A minibinder against the ribonuclease VapC

The starting design was a helical minibinder of 85 residues, set against a VapC ribonuclease from the Terrabacteria group. All structures and binding effects described here were computed, not measured.

Target sequence: MVDTGPLYAAVDRDDQDHRRSVAALQQSGLRLVIPMLAVTEACYLIATRLGPSVEAGFVASLSQFDVRAPEPQDWKRIGELVKQYAHLRLGTVDASIVVLAERLRTRLVITLDRRHFAAVRAADGRPFELLPA

Starting binder sequence: SRRRRAAERMKDFALAALLNRLEPLISRMNPEDRREFLRFASSLLESLADRVAEDSEDGAFTADDFDRAYRRMARYARRILRRRQ

This is the structural model for those sequences.
Amino acid sequence: MVDTGPLYAAVDRDDQDHRRSVAALQQSGLRLVIPMLAVTEACYLIATRLGPSVEAGFVASLSQFDVRAPEPQDWKRIGELVKQYAHLRLGTVDASIVVLAERLRTRLVITLDRRHFAAVRAADGRPFELLPA
Amino acid sequence: SRRRRAAERMKDFALAALLNRLEPLISRMNPEDRREFLRFASSLLESLADRVAEDSEDGAFTADDFDRAYRRMARYARRILRRRQ
Repeated sequence: MVDTGPLYAAVDRDDQDHRRSVAALQQSGLRLVIPMLAVTEACYLIATRLGPSVEAGFVASLSQFDVRAPEPQDWKRIGELVKQYAHLRLGTVDASIVVLAERLRTRLVITLDRRHFAAVRAADGRPFELLPA
Repeated sequence: SRRRRAAERMKDFALAALLNRLEPLISRMNPEDRREFLRFASSLLESLADRVAEDSEDGAFTADDFDRAYRRMARYARRILRRRQ
């Protein structure tokens, strides 16, 4: 599962996390799934910080990824997680990542926000595996 | 200018996107063939980024650019894999 942070950092060559985000996205043996809500959040950041030409290129590149939106039944679970983790300010985008990870039966999350995900637990009660290290 | 360099600015991400789609082919390669493929893919993407930066007013990749790059890289990947038959 790929969070907003690594997506933005991999696009922005001047970002302090650029190289490690590119490396995480290029890691061999991983099949990347990008949550649709992370795409929309990344598009906002790219447009405002890097401009609409870079945003257009980012959107064009999405044809190369497995981009998944929440299913109708996912929204109840997303809302529950936002309430459960309100003390962390997890938010809807990160909650959607958790729900998709549960549905896809993975604990692997590519994120730069280790604090949020360090306290969050998968459906089986185990912690998420976070990249980049 | 930064505007004319949109494809150059995001070429590392563009390569990551194409390698993601190519993973089913790349995963079948031994380490030596994978290195050969990655050199080819990197070179092709660099050439693509230069052409897009020069030929387009906004210098941005299109979905057609990605599809064409994918097809060329996939053709080369399959050639590498056929050598092992």

The binder lay with its first helix across the target. Its Phe13 sat in a largely hydrophobic pocket formed by target Leu7, Ala10, Val11, Leu25, Phe58, Ser61 and Phe65. Further along that helix, Asn20, Arg21 and Glu23 supplied hydrogen bonds, while Phe66 of the third helix rested on target Ala60, Ser61 and Gln64. This design was the first template, and each round was compared with the best design found up to that point.

The first round combined Arg9Phe, Met10Leu and Phe66Tyr. Arg9 had lain against target Leu50, Met10 against target Gly57 and Phe58, and Phe66 on the patch around target Ser61. With these mutations, predicted binding came out weaker than for the template. Phe9 reached target Asp12, Arg13, Leu50 and Val54, Leu10 added target Val54, and Tyr66 kept the old partners. The contacts did not explain the loss, and no single mutation could be blamed.

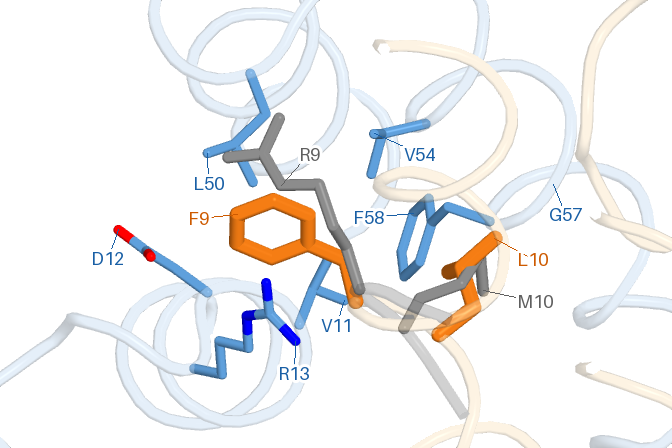
Arg9Phe and Met10Leu near target Arg13, Leu50, Val54 and Phe58, with old side chains in gray, new ones in orange and target residues in blue. Only one of the repeated predictions is pictured each time, with dashes for its possible hydrogen bonds; the text goes by what most predictions agree on, which may be fewer bonds.

The next round paired Leu18Phe in the first helix with Ala60Ile in a loop. The original residues had touched target Gln64 and Ser53, respectively. The variant was predicted to lose affinity. Both larger side chains found only the same partners, while binder Asp12 lost its hydrogen bond to target His18 and gained one to target Gln26. The added bulk may have shifted the first helix.

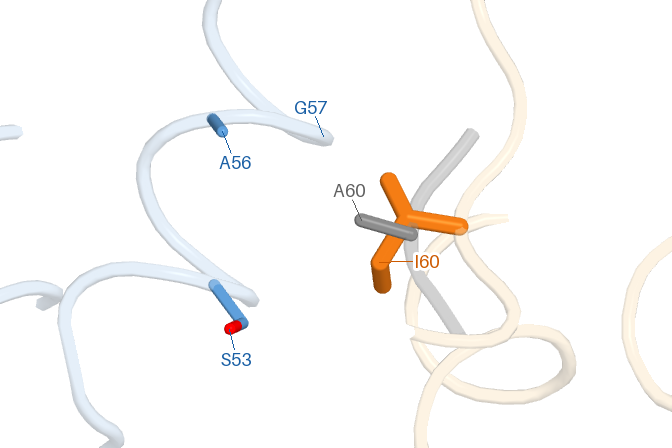
Ala60Ile beside target Ser53, Ala56 and Gly57.

Arg9Ser was then tried with Arg34Ala. Arg9 had contacted target Leu50, whereas Arg34, in the second helix, had only grazed target Ser28. When the pair was modeled, the complex was destabilized. Ser9 merely brushed target Ala10, Val11 and Arg13, and Ala34 made no lasting contact. Serine was perhaps too short to reach Leu50, although the two truncations were not separated.

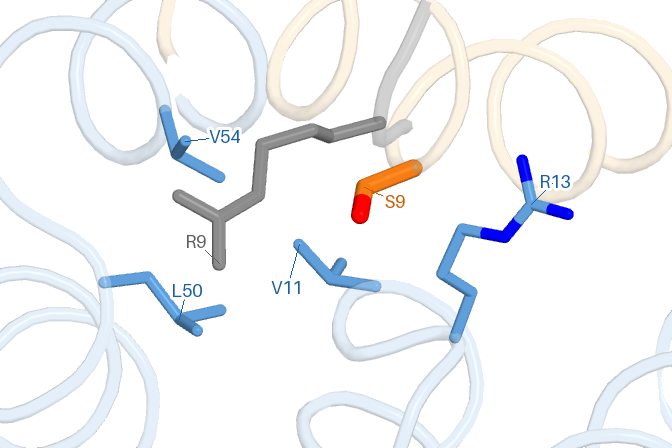
Arg9Ser among target Val11, Arg13, Leu50 and Val54.

Ala60Asp, made alone, altered the loop residue that rested on target Ser53. In simulations, the variant was predicted to bind less favorably than the template. Asp60 only skimmed target Ser53, Ala56 and Gly57. A carboxylate is costly to strip of water, and this small, uncharged surface probably offered nothing in return.

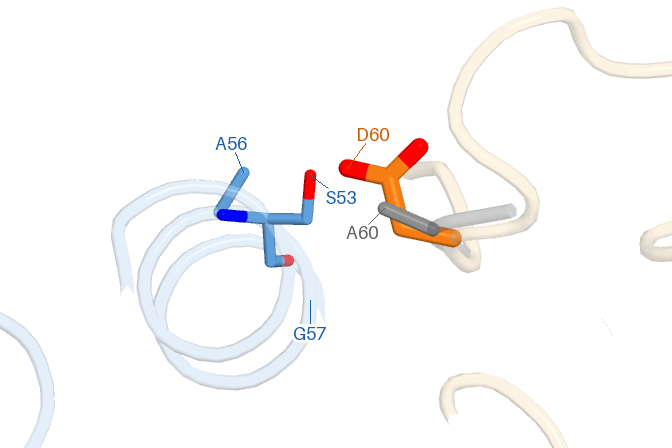
Ala60Asp next to target Ser53, Ala56 and Gly57.

Phe13Arg and Phe66Tyr changed the ring in the hydrophobic pocket and the ring lying on target Ala60, Ser61 and Gln64. This binder was predicted to underperform the template by a wide margin. It could not be placed reliably on the target, so no new contacts could be read. Burying a charge among hydrophobic side chains was the likeliest cause, though Tyr66 may have contributed.

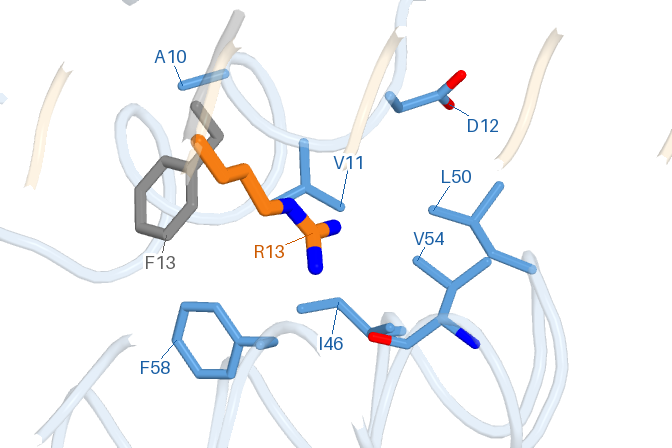
Phe13Arg, with the variant laid onto the earlier design's pose, near target Ala10, Val11, Val54 and Phe58.

Asn20Tyr replaced a first-helix residue that hydrogen-bonded to the backbone of target Leu32 and Gln64 and lay against target Phe65. With this mutation, computed binding came out far weaker, and the model settled on no dependable arrangement. A compact amide can both donate and accept hydrogen bonds at close range, a role that a long aromatic side chain was presumably unable to fill.

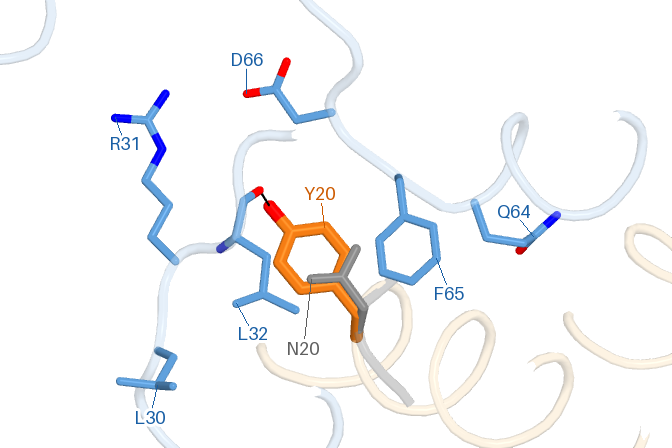
Asn20Tyr near target Leu32, Gln64 and Phe65.

Arg9Gln returned to the arginine that lay against target Leu50. The variant gained predicted affinity. Gln9 packed against target Arg13 and Val54. Glutamine plausibly suited this partly polar site because it removed a positive charge near Arg13 while keeping more reach than serine and more polarity than phenylalanine. This design became the template.

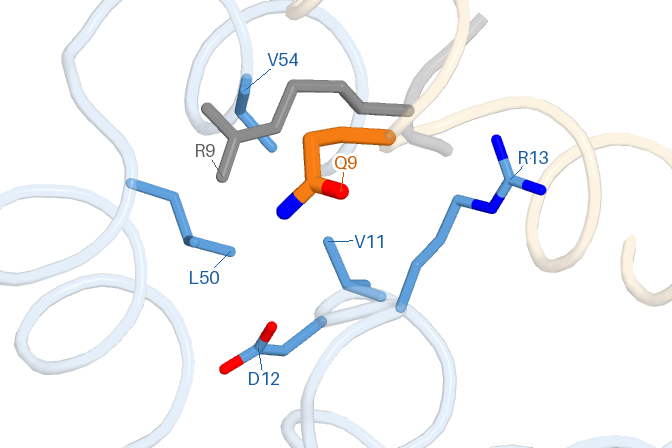
Arg9Gln among target Val11, Arg13, Leu50 and Val54.

Ala63Val and Arg68Ala both fell in the third helix. Ala63 had made only glancing contact with target Ala60, and Arg68 had no regular partner on the target. When they were modeled, the complex was stabilized. Val63 settled against target Ala60 and Ser63, while Ala68 stayed out of contact. Filling a small gap with valine was the more visible explanation, but an indirect effect of losing the arginine could not be excluded. Both mutations joined Gln9 in the template.

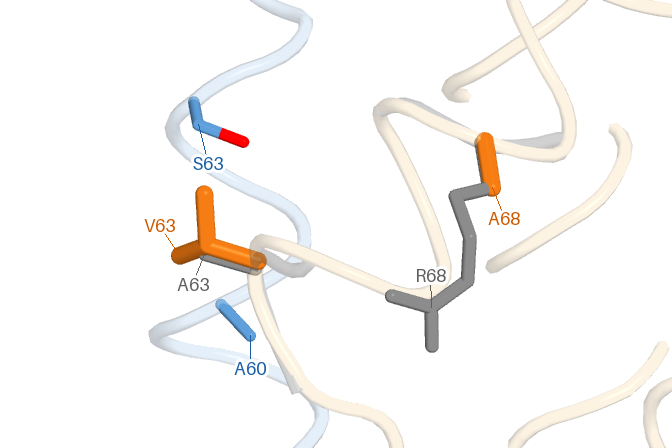
Ala63Val and Arg68Ala, with target Ala60 and Ser63.

Phe13Met and Phe66His again addressed the residue in the pocket and the ring on target Ala60, Ser61 and Gln64. In simulations, this variant was computed to bind far less favorably than the template. Met13 held on to target Leu7, Val11, Phe58 and Phe65 but missed the rest of the pocket. His66 kept the same neighbors, yet a smaller, more polar ring may have covered them less well. This round alone could not apportion the loss.

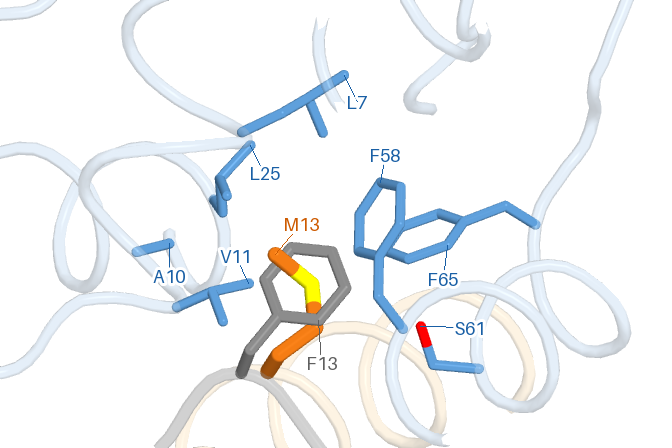
Phe13Met in the pocket lined by target Leu7, Val11, Leu25, Phe58 and Phe65.

Leu15Thr was paired with Val63Thr. Leu15 had been at the fringe of target Gln26, and Val63 had rested on target Ala60 and Ser63. The resulting binder was predicted to fall short of the template. Thr15 remained marginal, and Thr63 retained Ala60 but lost Ser63. Threonine is shaped much like valine, so the result suggested a preference for a nonpolar group at position 63, although Thr15 might also have weakened its helix.

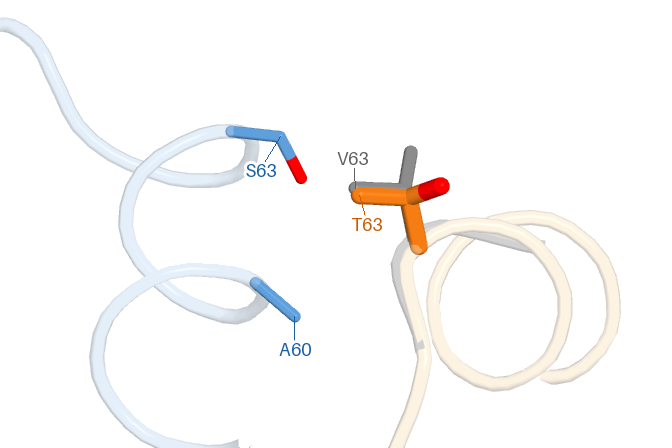
Val63Thr beside target Ala60 and Ser63.

Phe13Met was next made by itself, replacing the ring that spanned the pocket from target Leu7 to Phe65. With this mutation, predicted binding came out about equal to that of the template, which was retained. Met13 touched target Leu7, Val11, Leu25, Phe58 and Phe65. A flexible hydrophobic chain could apparently stand in for the ring, which pointed to His66, alone or together with Met13, as the source of the earlier large loss.

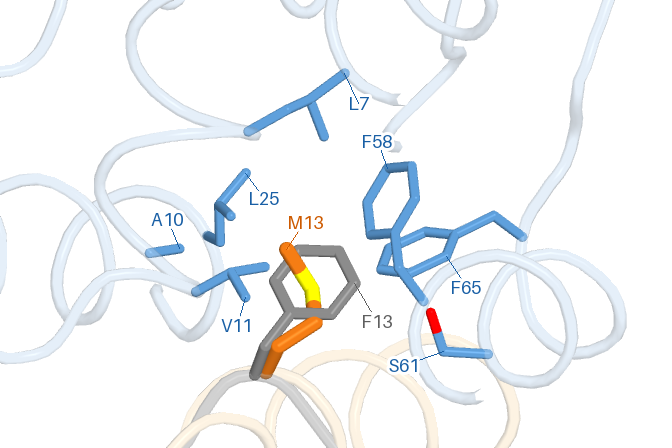
Phe13Met among target Leu7, Ala10, Val11, Leu25, Phe58, Ser61 and Phe65.

Phe13Met was then combined with Leu38Arg and Leu44His. Phe13 had occupied the pocket, while neither leucine, both in the second helix, had been in consistent contact with the target. The variant was predicted to gain affinity. Met13 stayed in the pocket, His44 remained away from the target, and Arg38 formed hydrogen bonds to target Ser28 and the backbone of target Gln26. Since Met13 alone had been neutral, arginine's long reach to these polar groups was the likeliest source of the gain, though it was not tested separately. All three mutations entered the template.

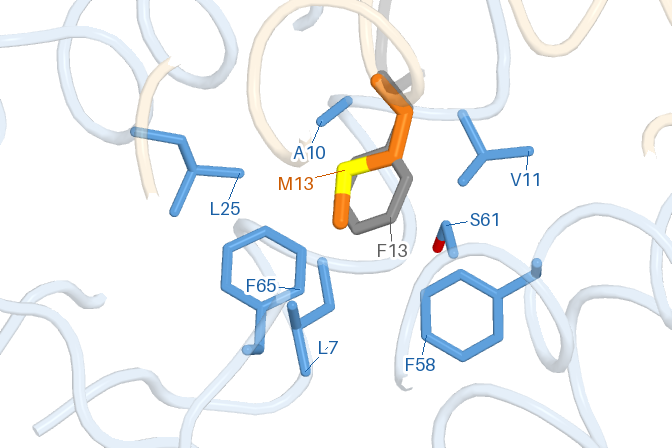
Phe13Met with target Ala10, Val11, Leu25, Phe58 and Phe65 around it.

Ala16Gly removed a first-helix methyl group that had nestled against target Leu25 and Gln26. When it was modeled, the complex was destabilized. Gly16 made only faint contact with those residues and target Phe65. The mutation probably cost both a snug fit and some helix stability, since glycine loosens the backbone.

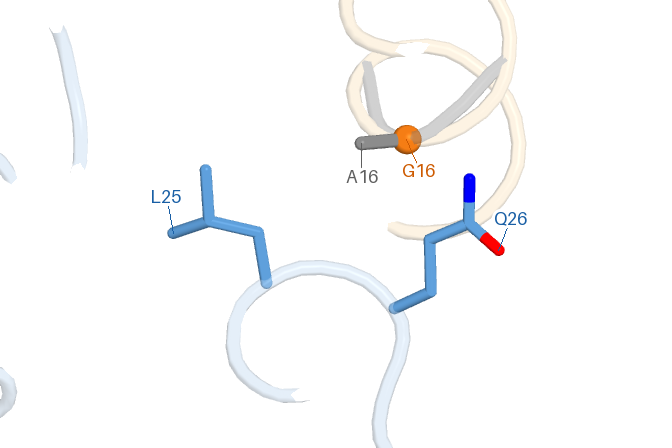
Ala16Gly opposite target Leu25 and Gln26.

Met13Trp was tried with Phe66Tyr. Met13 had touched target Ala10, Val11, Leu25, Phe58 and Phe65, and Phe66 still lay on its original patch. In simulations, the variant was predicted to bind much less favorably than the template. Trp13 added contact with target Leu7 and a hydrogen bond to target Ser61, and Tyr66 kept its neighbors, so the contacts gave no clear reason. The indole may have crowded the pocket, or the tyrosine hydroxyl may have been poorly accommodated.

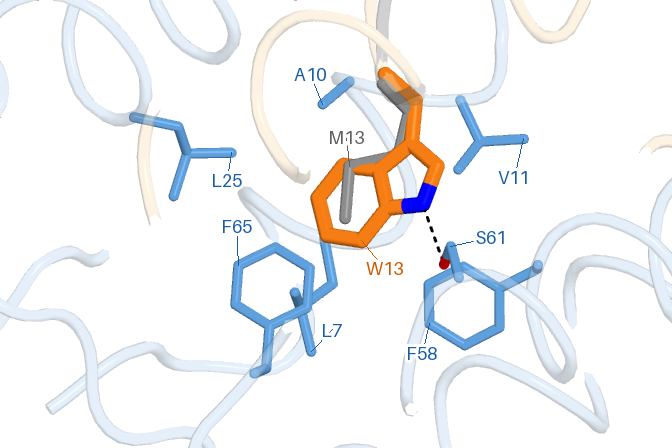
Met13Trp among target Leu7, Leu25, Phe58, Ser61 and Phe65.

Ala16Arg, Leu19Asn and Glu23Asp ran along the first helix. Ala16 had touched target Leu25 and Gln26, Leu19 had lain on Gln26, and Glu23 had hydrogen-bonded to the backbone of target Gly29. This binder was predicted to underperform the template severely. Arg16 gained a hydrogen bond to the Leu25 backbone, but Asn19 scarcely reached Gln26 and Asp23 lost hold of the target. Shortening two side chains while enlarging a closely fitted one probably spoiled the match along this edge.

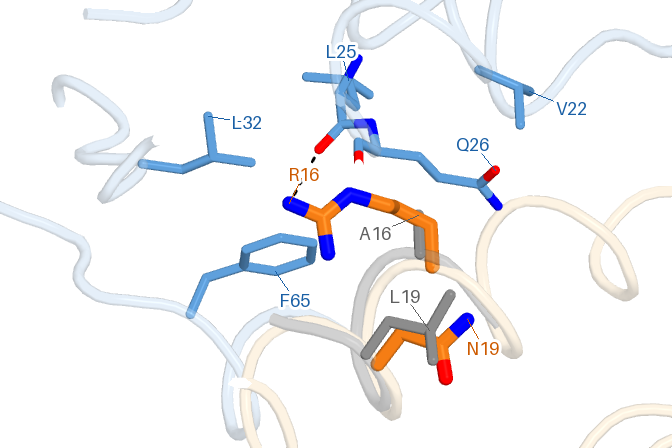
Ala16Arg and Leu19Asn near target Val22, Leu25, Gln26 and Phe65.

Arg4Tyr, Phe61Ser and Phe66Ser were made together. Arg4 had formed a salt bridge with target Asp14 while lying close to the like-charged target Arg13. Phe61, in a loop, had brushed target Ala56, Gly57 and Ala60, and Phe66 had covered the adjoining patch. With these mutations, predicted binding came out far weaker, and no trustworthy placement emerged. Losing a salt bridge and two aromatic rings may have undermined both the interface and the binder's own packing.

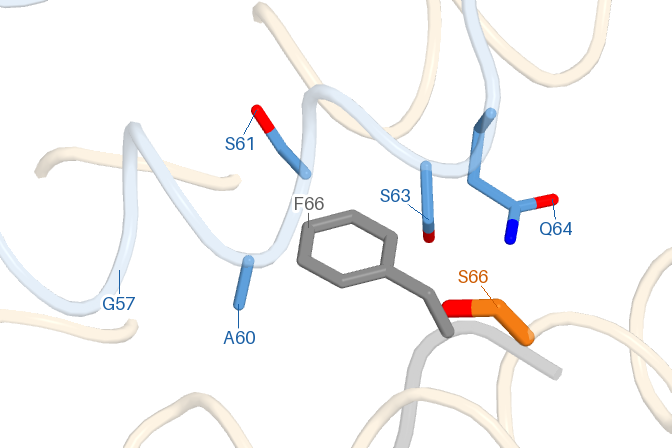
Phe66Ser beside target Ala60, Ser61 and Gln64.

The best design overall carried Arg9Gln, Phe13Met, Leu38Arg, Leu44His, Ala63Val and Arg68Ala. Its predicted binding was far better than that of the starting design, and its interface was modeled with confidence.

Final binder sequence: SRRRRAAEQMKDMALAALLNRLEPLISRMNPEDRREFRRFASSHLESLADRVAEDSEDGAFTVDDFDAAYRRMARYARRILRRRQ

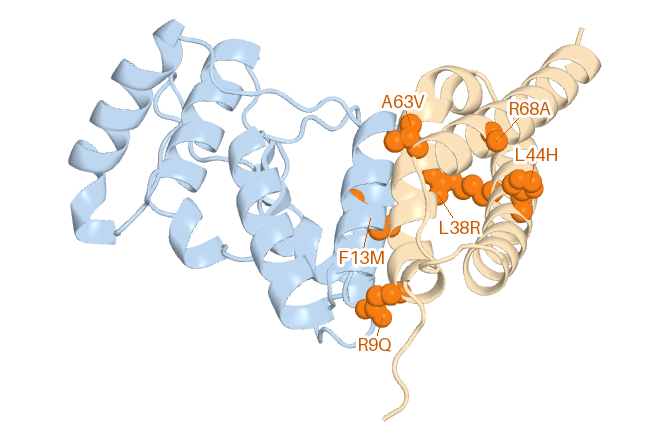
The whole final complex, with the target in pale blue, the binder in pale orange and the side chains that differ from the start as orange spheres.

For this target, the predictions favored a hydrophobic core of contacts edged by polar groups of the right length. The pocket around target Val11, Leu25, Phe58 and Phe65 accepted phenylalanine or methionine at binder position 13, while variants with arginine or tryptophan there, both also carrying Tyr66, fared much worse. Phe66 was best left on target Ala60, Ser61 and Gln64, since every variant that replaced it lost predicted affinity, although it was never changed alone. Small nonpolar residues suited the close approaches: alanine at 16, alanine at 60 and valine at 63.

Around the edge, the predictions favored glutamine at position 9 near target Arg13 and asparagine at 20 against the target backbone. With less certainty, they also favored arginine at 38 reaching target Gln26 and Ser28, and keeping Arg4, Leu19 and Glu23. They argued against glycine at 16, aspartate at 60 and a bulky ring at 20, and against assuming that a larger side chain with more contacts would raise predicted affinity.